Researcher: The target is sex-regulated protein janus-B (janB) from Drosophila pseudoobscura pseudoobscura, and the binder is an antibody Fv.

Target sequence: MKILNCFSLIGQCAKPILRTYTSPAADLLKLPRVDIKEGKLRYLLLSVYIHGETKHARTVVRGWNTDSHDDIYYKNVRAMEKLGLCTKCLGGGKMDNDESARKIKIHGSCKTFGAANHHKTKEILLSSSKYKNFNITVKK

Starting Fv: VH: EVQLVESGGGLVKPGGSLRLSCAASGFTFSDYSMSWVRQTPEKRLEWVAYISYGGSYTYFPDSVQGRFTISRDNAKNSLYLQMNSLRAEDTAVYYCTRDEWGDWEGFDYWGQGTTVTVSS VL: DIVMTQTPLSLSVTPGQPASISCKSSQSLLDSDGKTYLNWYLQKPGQSPQLLIYEVSNRFSGVPDRFSGSGSGTDFTLKISRVEAEDVGVYYCMQGTHFPWTFGGGTKVEIK

Computed backbone of the complex, before any changes:
């Protein structure tokens, strides 16, 4: 029987790491849909799922103030791999997150993964308790 | 018709403090991030402070980190630079600059500048 | 910090002749978003800097088409196809890809 882990460079799910204390399904449900910093951010829209179970994939937003979109991707792939989960990048962009103004501006793209559907990102942000009352705008 | 007008420059002794102001008009001020850029007597340009459009976050180069603070009052269309523990190397013309929406595109409009001289 | 090196330091040009200014960065200015945040500014005598070119090759509003920018990675060029008297001043490149944002040392353009 072949155990697959997610491997970011080829976009295939590789052998999962077997976990002894929690199930991948429970860990998938507990993932924050939104994990973004304050500031000038690069962001990715990621689909996370249990290997072979794409019907229940969760779309998540990850936004960090790093030097490269690739840094965000590889950190998230490693974290999901430890939970037995596979990751597919749905694209990226940039955010200006000014939490004092309750305003987020979403724009841009990612060279490696293309532009995310920024309107989908806006929907996910507005569905969260922290950002539901923010003024969120999208620019090409 | 974008206008940025700096004020508050002057002569100050080393270790002193000075507050610069910038009055903005001709655009919706609260939609734009703002920066301060200085020009030394040797004519070198140096970015020295950034503030987001709502004021929630700020950035500084190491040369002024901990000594300068930047703030804004969107109701008054005004930008401020508080300069503390001033040194001779802070002597420069200070420009108020506007960033385009999506601010990775740089400084599109500049004021006329205000001169700060730090000397004994 | 990213070092931006401009050459030449000064340039004397006969009116109507072309001019070319080089800007080289110590690292690639290509962002992971696929854009290159390299700008050119002109400071005319007695004036503040003004934006000419953004993102390598885009002319800012009101900038004459005799100004053009090109380049990629670490090597960039500003060209003036026919220098006019109003083009005198100091030209600066600036990078916005990496914090802290940094400027070149400037190139003075004069009419001879």
């Amino acid at each position: 029987m072949k155990i697959l882990n997610c491997f970011s460079l080829i976009g295939q799910c590789a052998k999962p790491i077997l976990r002894t204390y929690t199930s991948p399904a429970a860990d998938l449900l507990k993932l924050p849909r939104v994990d973004i910093k304050e500031g000038k951010l690069r962001y990715l829209l990621l689909s996370v799922y249990i290997h072979g179970e794409t019907k229940h994939a969760r779309t998540v937003v990850r936004g960090w103030n790093t030097d490269s979109h690739d840094d965000i991707y590889y950190k998230n792939v490693r974290a999901m791999e430890k939970l037995g989960l596979c990751t597919k990048c749905l694209g990226g962009g940039k955010m200006d997150n000014d939490e004092s103004a309750r305003k987020i501006k979403i724009h841009g793209s990612c060279k490696t993964f293309g532009a995310a559907n920024h309107h989908k990102t806006k929907e996910i942000l507005l569905s969260s308790s922290k950002y539901k009352n923010f003024n969120i705008t999208v620019k090409k | 018709e974008v206008q940025l007008v700096e004020s508050g420059g002057g002569l100050v002794k080393p270790g002193g403090s000075l507050r610069l102001s910038c009055a903005a008009s001709g655009f919706t001020f609260s939609d734009y991030s703002m920066s301060w850029v200085r020009q030394t007597p040797e004519k070198r340009l140096e970015w020295v402070a950034y503030i987001s459009y709502g004021g929630s976050y700020t950035y500084f180069p190491d040369s002024v980190q901990g000594r300068f603070t930047i703030s804004r009052d969107n109701a008054k269309n005004s930008l401020y630079l508080q300069m503390n523990s001033l040194r001779a190397e802070d002597t420069a013309v200070y420009y108020c600059t506007r960033d385009e929406w999506g601010d990775w595109e740089g400084f599109d409009y500049w004021g006329q500048g205000t001169t700060v001289t730090v000397s004994s | 910090d990213i070092v931006m090196t401009q050459t030449p330091l000064s340039l004397s040009v006969t009116p109507g002749q072309p001019a070319s200014i080089s800007c080289k960065s110590s690292q690639s200015l290509l962002d992971s978003d696929g854009k290159t945040y390299l700008n050119w500014y002109l400071q005319k005598p007695g004036q503040s800097p003004q934006l000419l070119i953004y993102e390598v090759s885009n002319r800012f509003s009101g900038v004459p088409d005799r100004f053009s920018g090109s380049g990629s990675g670490t090597d960039f060029t500003l060209k003036i196809s026919r220098v006019e008297a109003e083009d005198v001043g100091v030209y600066y490149c600036m990078q916005g890809t990496h914090f802290p944002w940094t400027f070149g040392g400037g190139t003075k353009v004069e009419i001879k």

What is the site like?

Modeller: It is a highly charged surface. The antibody's CDR-H2 gathers around target D98, CDR-H3 lies against target K40, K94, K105 and K139, and CDR-L1 meets target R42, H69 and K94. All structures here are predictions, and the binding outcomes are computed from their interfaces, not measured. Numbering is sequential along each chain; binder residues are marked VH or VL, and unmarked residues are the target's. The parent is the best design so far.

Researcher: What do VH W104Y in CDR-H3 and VL W101Y in CDR-L3 do in the first trial?

Modeller: Computed binding goes down sharply, and the start remains the parent. VH W104 rests against K40 and K94, while VL W101 only grazes K40. With two smaller rings, the Fv has no reliable placement, and neither mutation can be blamed alone.

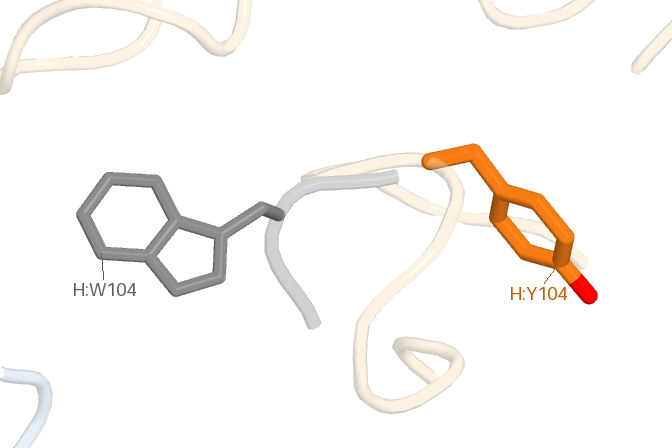
VH W104Y is shown with the old binder overlaid on the new pose, old side chain gray and new orange; target residues, blue in close-ups, are too distant to appear. Here and below, any dashes link polar atoms that lie close in one sampled model; the text goes by what most predictions agree on, which may be fewer bonds.

Researcher: What about VH T97A and VH D99E in CDR-H3, with VL K35Y in CDR-L1?

Modeller: The combination scores far below the parent and is dropped. None of the original residues holds a steady target contact, so lost contacts don't explain why the predicted pose becomes uncertain.

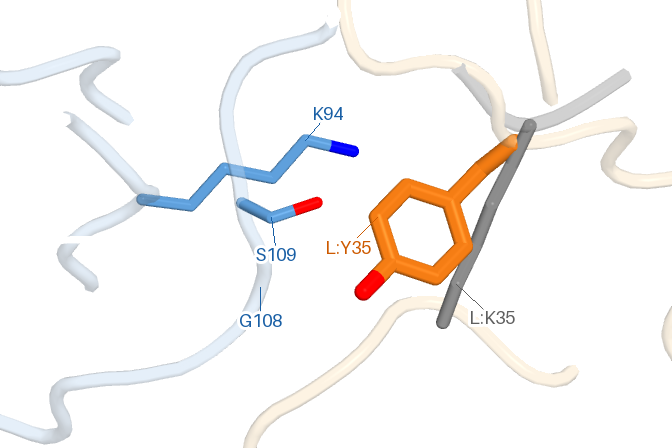
VL K35Y is shown with target K94, G108 and S109.

Researcher: And VH G54H with VH Y59Q, both in CDR-H2?

Modeller: They underperform badly in silico and are discarded. In the parent, the VH G54 backbone hydrogen-bonds to D98, while VH Y59 lies against K40 and bonds to its backbone. The mutant has no dependable pose. Histidine may distort the glycine turn, or glutamine may be a poor substitute for the ring.

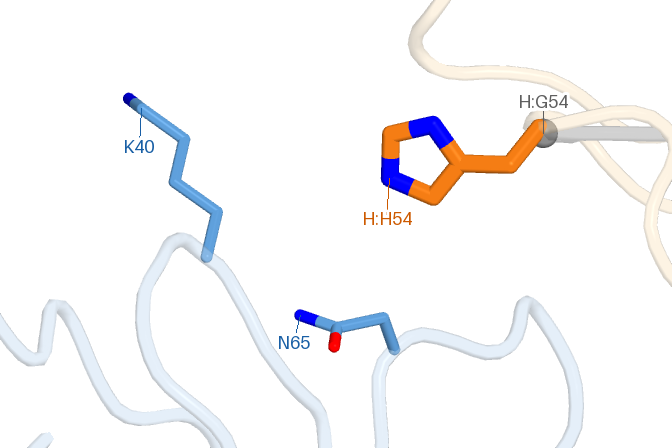
VH G54H is shown with target K40 and N65, the old binder overlaid on the new pose.

Researcher: How do VH T97A and VH D99E fare by themselves?

Modeller: They score slightly above the parent and are carried forward. VH A97 makes no steady contact, but VH E99 gains a salt bridge to K40, plausibly through glutamate's extra reach. This also implicates VL K35Y in the earlier triple's decline.

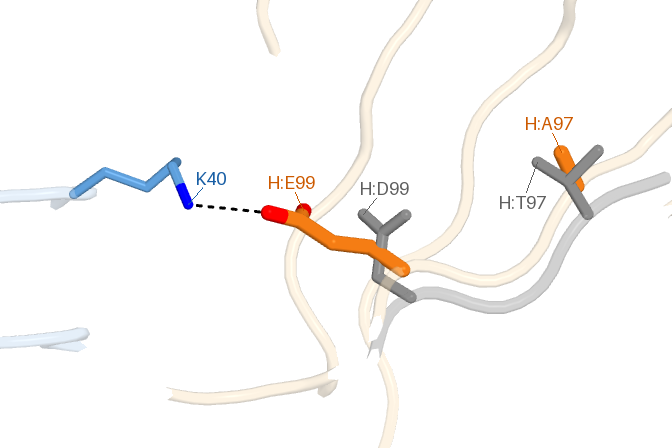
VH D99E and VH T97A are shown with target K40.

Researcher: What happens with VL S32Y in CDR-L1?

Modeller: It is computed to be strongly unfavorable, so serine stays. VL S32 hydrogen-bonds to R42 and H69, nestles against S68 and H69, and shares a backbone hydrogen bond with K111. Tyrosine leaves the placement uncertain, probably because its ring is too bulky for this polar niche.

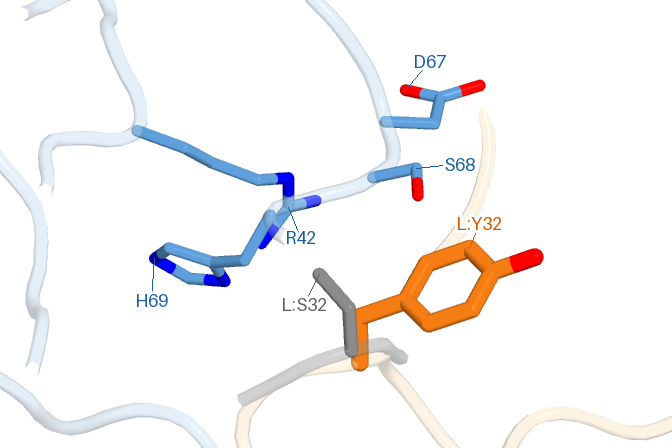
VL S32Y is shown with target R42, D67, S68 and H69.

Researcher: How about VH E99Y with VH W104Y?

Modeller: Computed binding goes up, giving a new parent. VH Y99 replaces the salt bridge to K40 with a hydrogen bond. VH position 104 has no steady contact in either design. Elsewhere, VH Y53 gains contact with A101, VH W101 with K94, and VH Y57 bonds to D96, while VH S56 loses its bond to the target E99 backbone and VH E100 its bridge to K139. The benefit may lie in this wider resettling.

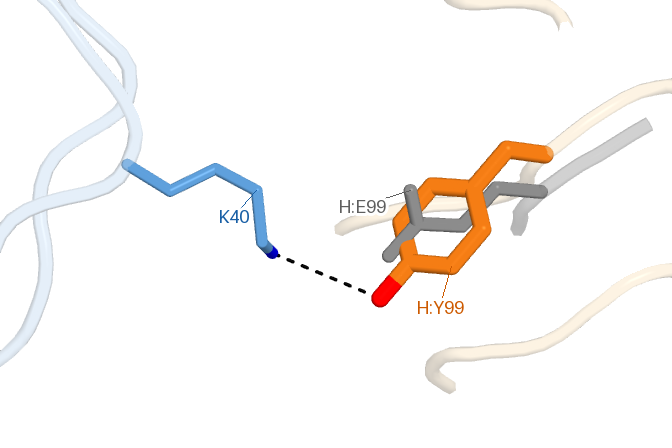
VH E99Y is shown with target K40.

Researcher: What follows from VH W101N in CDR-H3 with VL S32Q?

Modeller: The pair scores far below the parent, which stands. VH W101 spreads across K94, M95, D96, K105, I106, H107 and K139, whereas asparagine touches only D96. VL Q32 keeps the backbone bonds and gains a bond to D70, but loses those to the R42 and H69 side chains. Losing tryptophan's broad surface is a likely cause, though it isn't isolated.

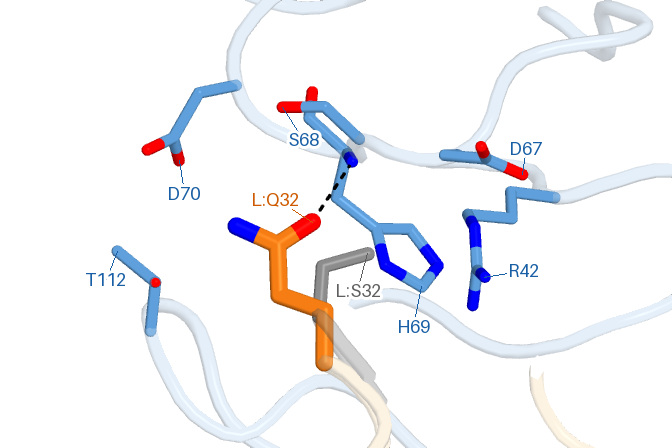
VL S32Q is shown with target R42, D67, S68, H69, D70 and T112.

Researcher: And VH Y53R in CDR-H2?

Modeller: Computed binding drops steeply, so tyrosine stays. VH Y53 bonds to the backbones of D96 and K103 and sits against both, along with D98, A101 and K105. Arginine yields no trustworthy pose. It may lack the shape for this spot, and the two lysines may repel it.

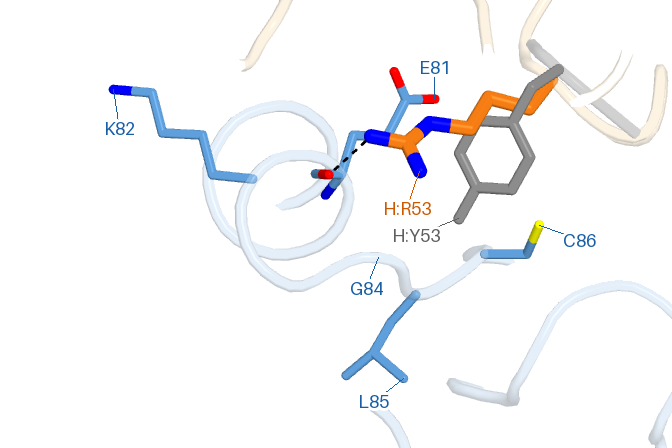
VH Y53R is shown with target E81, K82, G84, L85 and C86, the old binder overlaid on the new pose.

Researcher: What do VH E100Y, VH Y104L and VH G106A do in CDR-H3?

Modeller: They leave computed binding about level and aren't adopted. None of these positions steadily touches the target before or after. VL F99 gains contact with K40, while VL L30 loses contact with K111 and VL Y37 its hydrogen bond to K94.

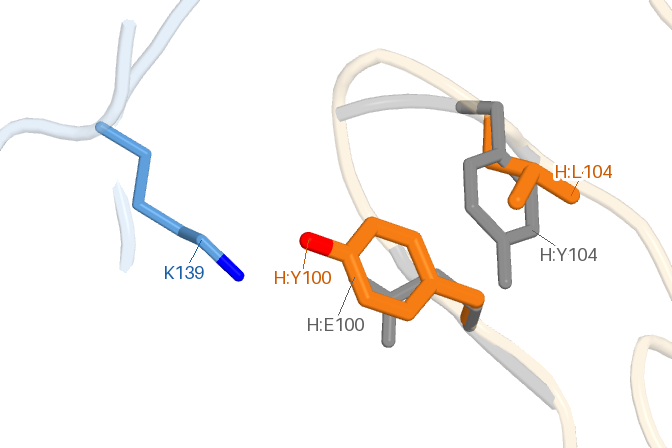
VH E100Y and VH Y104L are shown with target K139.

Researcher: And just VH Y104L with VH G106A?

Modeller: That pair slightly outperforms the parent in silico and is kept. Neither position makes a steady contact; again VL F99 meets K40 and VL Y37 releases K94. The contacts don't clearly explain the gain, which might come from the loop's shape.

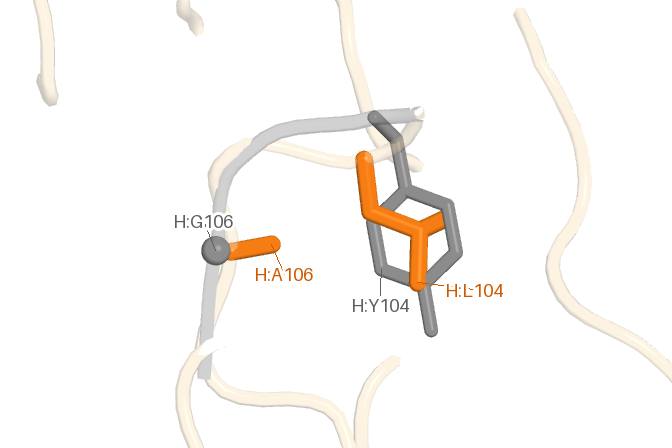
VH Y104L and VH G106A are shown, with no target residue near enough to draw.

Researcher: What about VH D103E in CDR-H3 with VL F99Y in CDR-L3?

Modeller: They score about even with the parent, which stays. VH E103 turns a glancing contact with K140 into a salt bridge, but VL Y99 only brushes K40, where phenylalanine sits snugly. VH Y99 gains a bond to K40 and VH W101 loses its backbone bond to K139, so the changes may cancel.

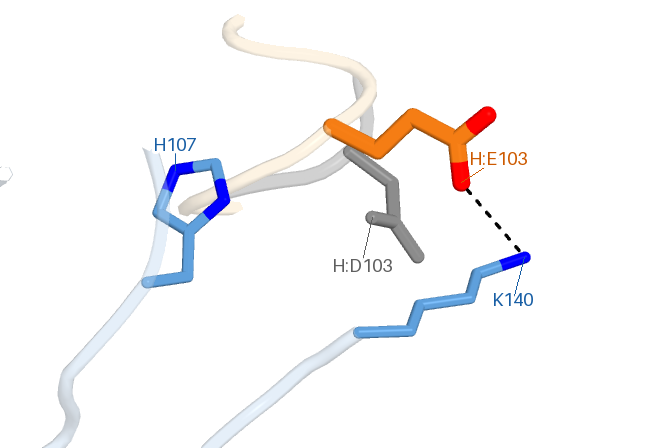
VH D103E is shown with target H107 and K140.

Researcher: How does VH Y53K fare alongside the CDR-H3 mutation VH G102L?

Modeller: It is a strongly unfavorable pairing by computation and is set aside. The tyrosine ring is gone, VH G102, which skims H107, gains a bulky side chain, and no reliable pose emerges. This echoes arginine at VH position 53, although leucine could also contribute.

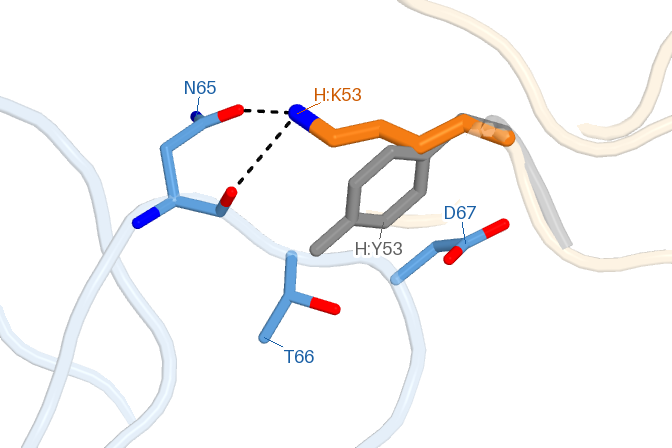
VH Y53K is shown with target N65, T66 and D67, the old binder overlaid on the new pose.

Researcher: What does VH S35N in CDR-H1 do?

Modeller: Computed binding hardly moves, and the parent remains. Neither residue steadily contacts the target, so the effects appear indirect. Hydrogen bonds form to target D98, E99 and K40, while VH D31 lets go of K103 and K105, and VH Y53 loses its bond to D96.

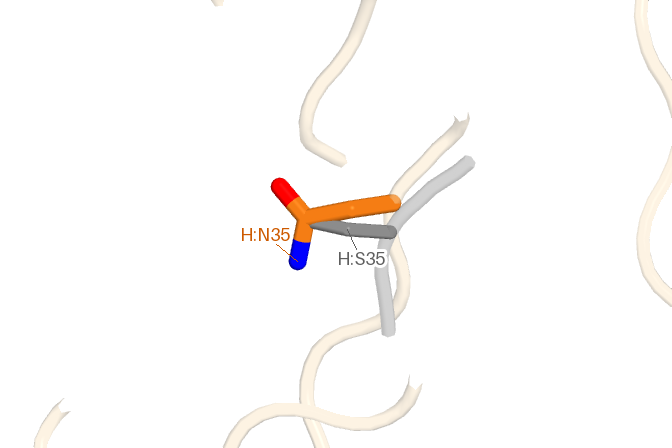
VH S35N is shown, with no target residue near enough to draw.

Researcher: Suppose VH D103E and VL F99Y come with VL S32T?

Modeller: The trio scores level with the parent and isn't kept. VL T32 preserves all of serine's contacts, suggesting that a small hydroxyl side chain suits the niche. VH E103 merely grazes H107, VL Y99 loosens on K40, and VH W101 parts from K139.

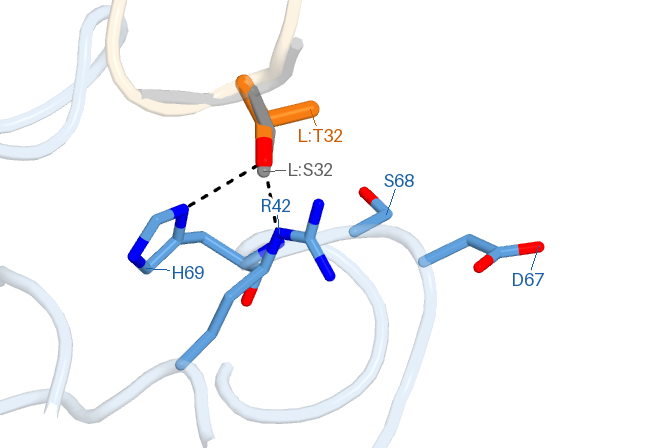
VL S32T is shown with target R42, D67, S68 and H69.

Researcher: And VH E100Y together with VH D103E?

Modeller: Computed binding edges up, and both join the parent. VH E100 bridges to K139 in the outgoing parent, whereas tyrosine has no steady contact. VH position 103 shifts from brushing K140 to brushing H107, and VH W101 also loses K139. These contacts don't account for the slight gain.

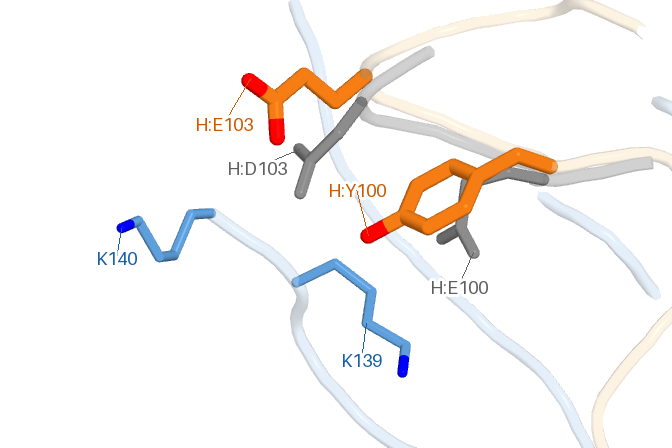
VH D103E and VH E100Y are shown with target K139 and K140.

Researcher: What about VL G96S in CDR-L3?

Modeller: It is computed to be roughly neutral, so glycine stays. Neither residue engages the target steadily. VH S56 gains contact with E38 and VH Y59 bonds to N65, without evident benefit.

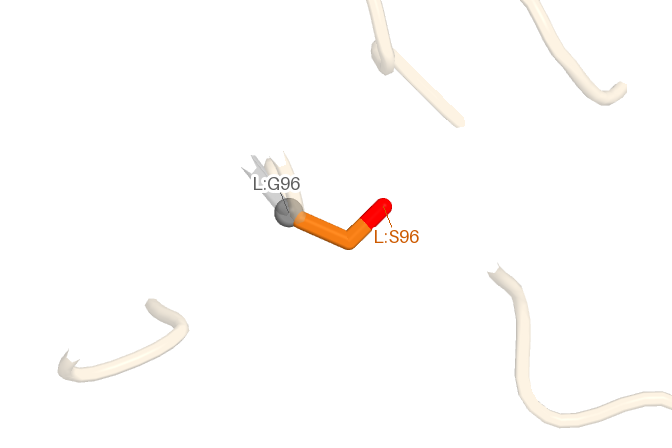
VL G96S is shown, with no target residue near enough to draw.

Researcher: How does VL K35R do with VL T97E and VL H98R in CDR-L3?

Modeller: The set outperforms the parent in silico and replaces it. Where VL T97 hardly reaches R42, glutamate forms a salt bridge. VL R98, unlike the histidine, lies against D67, pairing with its charge and bonding to its backbone, despite the like charge of R42 nearby. VL R35 only skims H107. VH W101 regains K139 and VL Y37 its bond to K94, while VH Y59 stops resting on K40. The new charge pairs plausibly help, but no mutation is isolated.

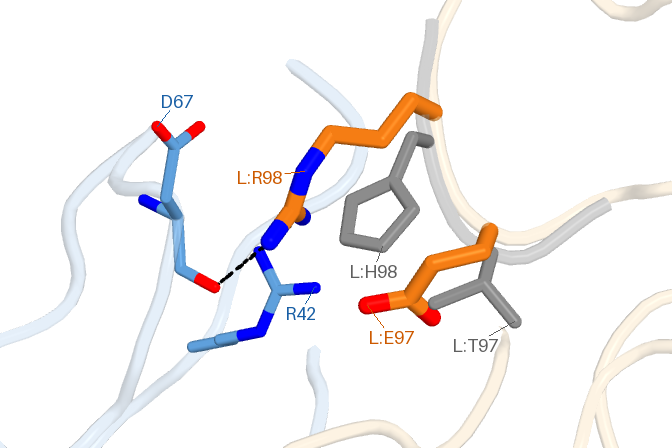
VL H98R and VL T97E are shown with target R42 and D67.

Researcher: What of VH Y100E with VL G96S and VL F99Y?

Modeller: Computed binding is essentially unchanged, and so the parent holds. VH E100 restores the bridge to K139, VL S96 has no steady contact, and VL Y99 again eases off K40. VH W101 adds contact with K40 and a backbone bond to K139. Extra contacts need not improve the prediction.

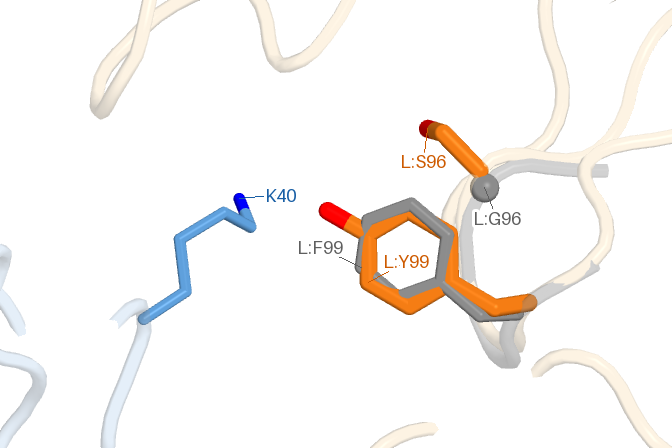
VL F99Y and VL G96S are shown with target K40.

Researcher: And VH E105D in CDR-H3?

Modeller: It scores far below the parent and is rejected. VH E105 forms a salt bridge with K40, and with aspartate the Fv cannot be placed confidently. The charge is the same, so the shorter reach is the likely problem.

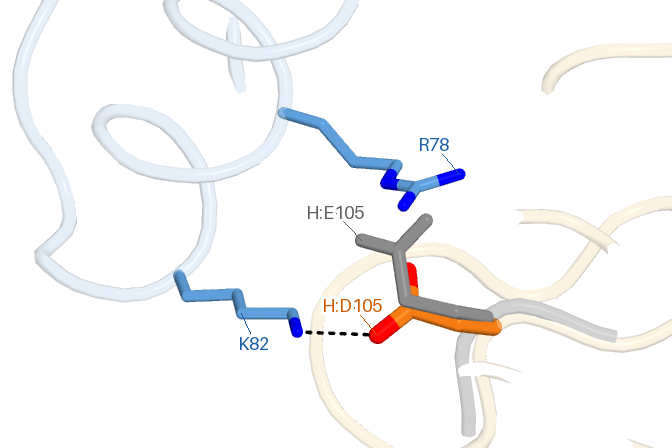
VH E105D is shown with target R78 and K82, the old binder overlaid on the new pose.

Researcher: Which design is best overall?

Modeller: The current parent, which scores far above the start and has a confidently predicted interface. It carries T97A, D99Y, E100Y, D103E, W104L and G106A in VH, and K35R, T97E and H98R in VL.

Final Fv: VH: EVQLVESGGGLVKPGGSLRLSCAASGFTFSDYSMSWVRQTPEKRLEWVAYISYGGSYTYFPDSVQGRFTISRDNAKNSLYLQMNSLRAEDTAVYYCARYYWGELEAFDYWGQGTTVTVSS VL: DIVMTQTPLSLSVTPGQPASISCKSSQSLLDSDGRTYLNWYLQKPGQSPQLLIYEVSNRFSGVPDRFSGSGSGTDFTLKISRVEAEDVGVYYCMQGERFPWTFGGGTKVEIK

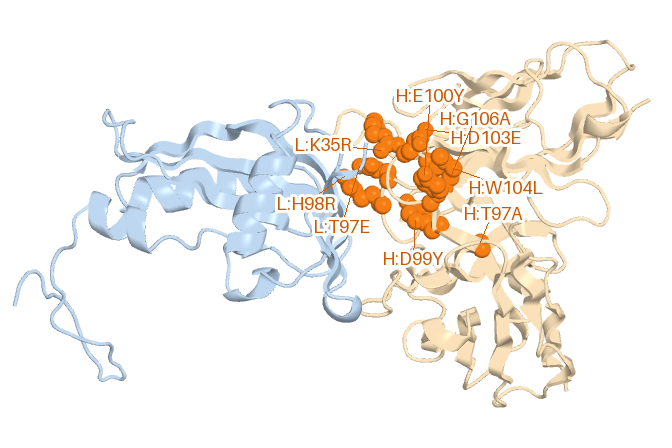
The final complex is shown with the target pale blue, the binder pale orange and side chains that differ from the start as orange spheres.

Researcher: What does this target want from a binder?

Modeller: The predictions favor aromatic surfaces on the target's strands, surrounded by matched charges. VH Y53 and VH W101 provide those surfaces, while the serines and glycines of CDR-H2 hydrogen-bond to D98. K40 is met by VH E105 and by aromatic residues including VH Y99 and VL F99. Acidic VL D31, VL D33 and VL E97 face the basic R42 and K94, and VL R98 pairs with D67. VL position 32 suits serine or threonine.

They disfavor a positive residue at VH position 53, a shorter acid at VH position 105, and tyrosine at VL position 32 or 35. Shrinking VH W101 or replacing VH G54 and VH Y59 also looks risky, though that evidence comes from paired mutations. VH positions 100, 103 and 106 appear more forgiving, and added salt bridges to K139 or K140 bring no clear predicted gain.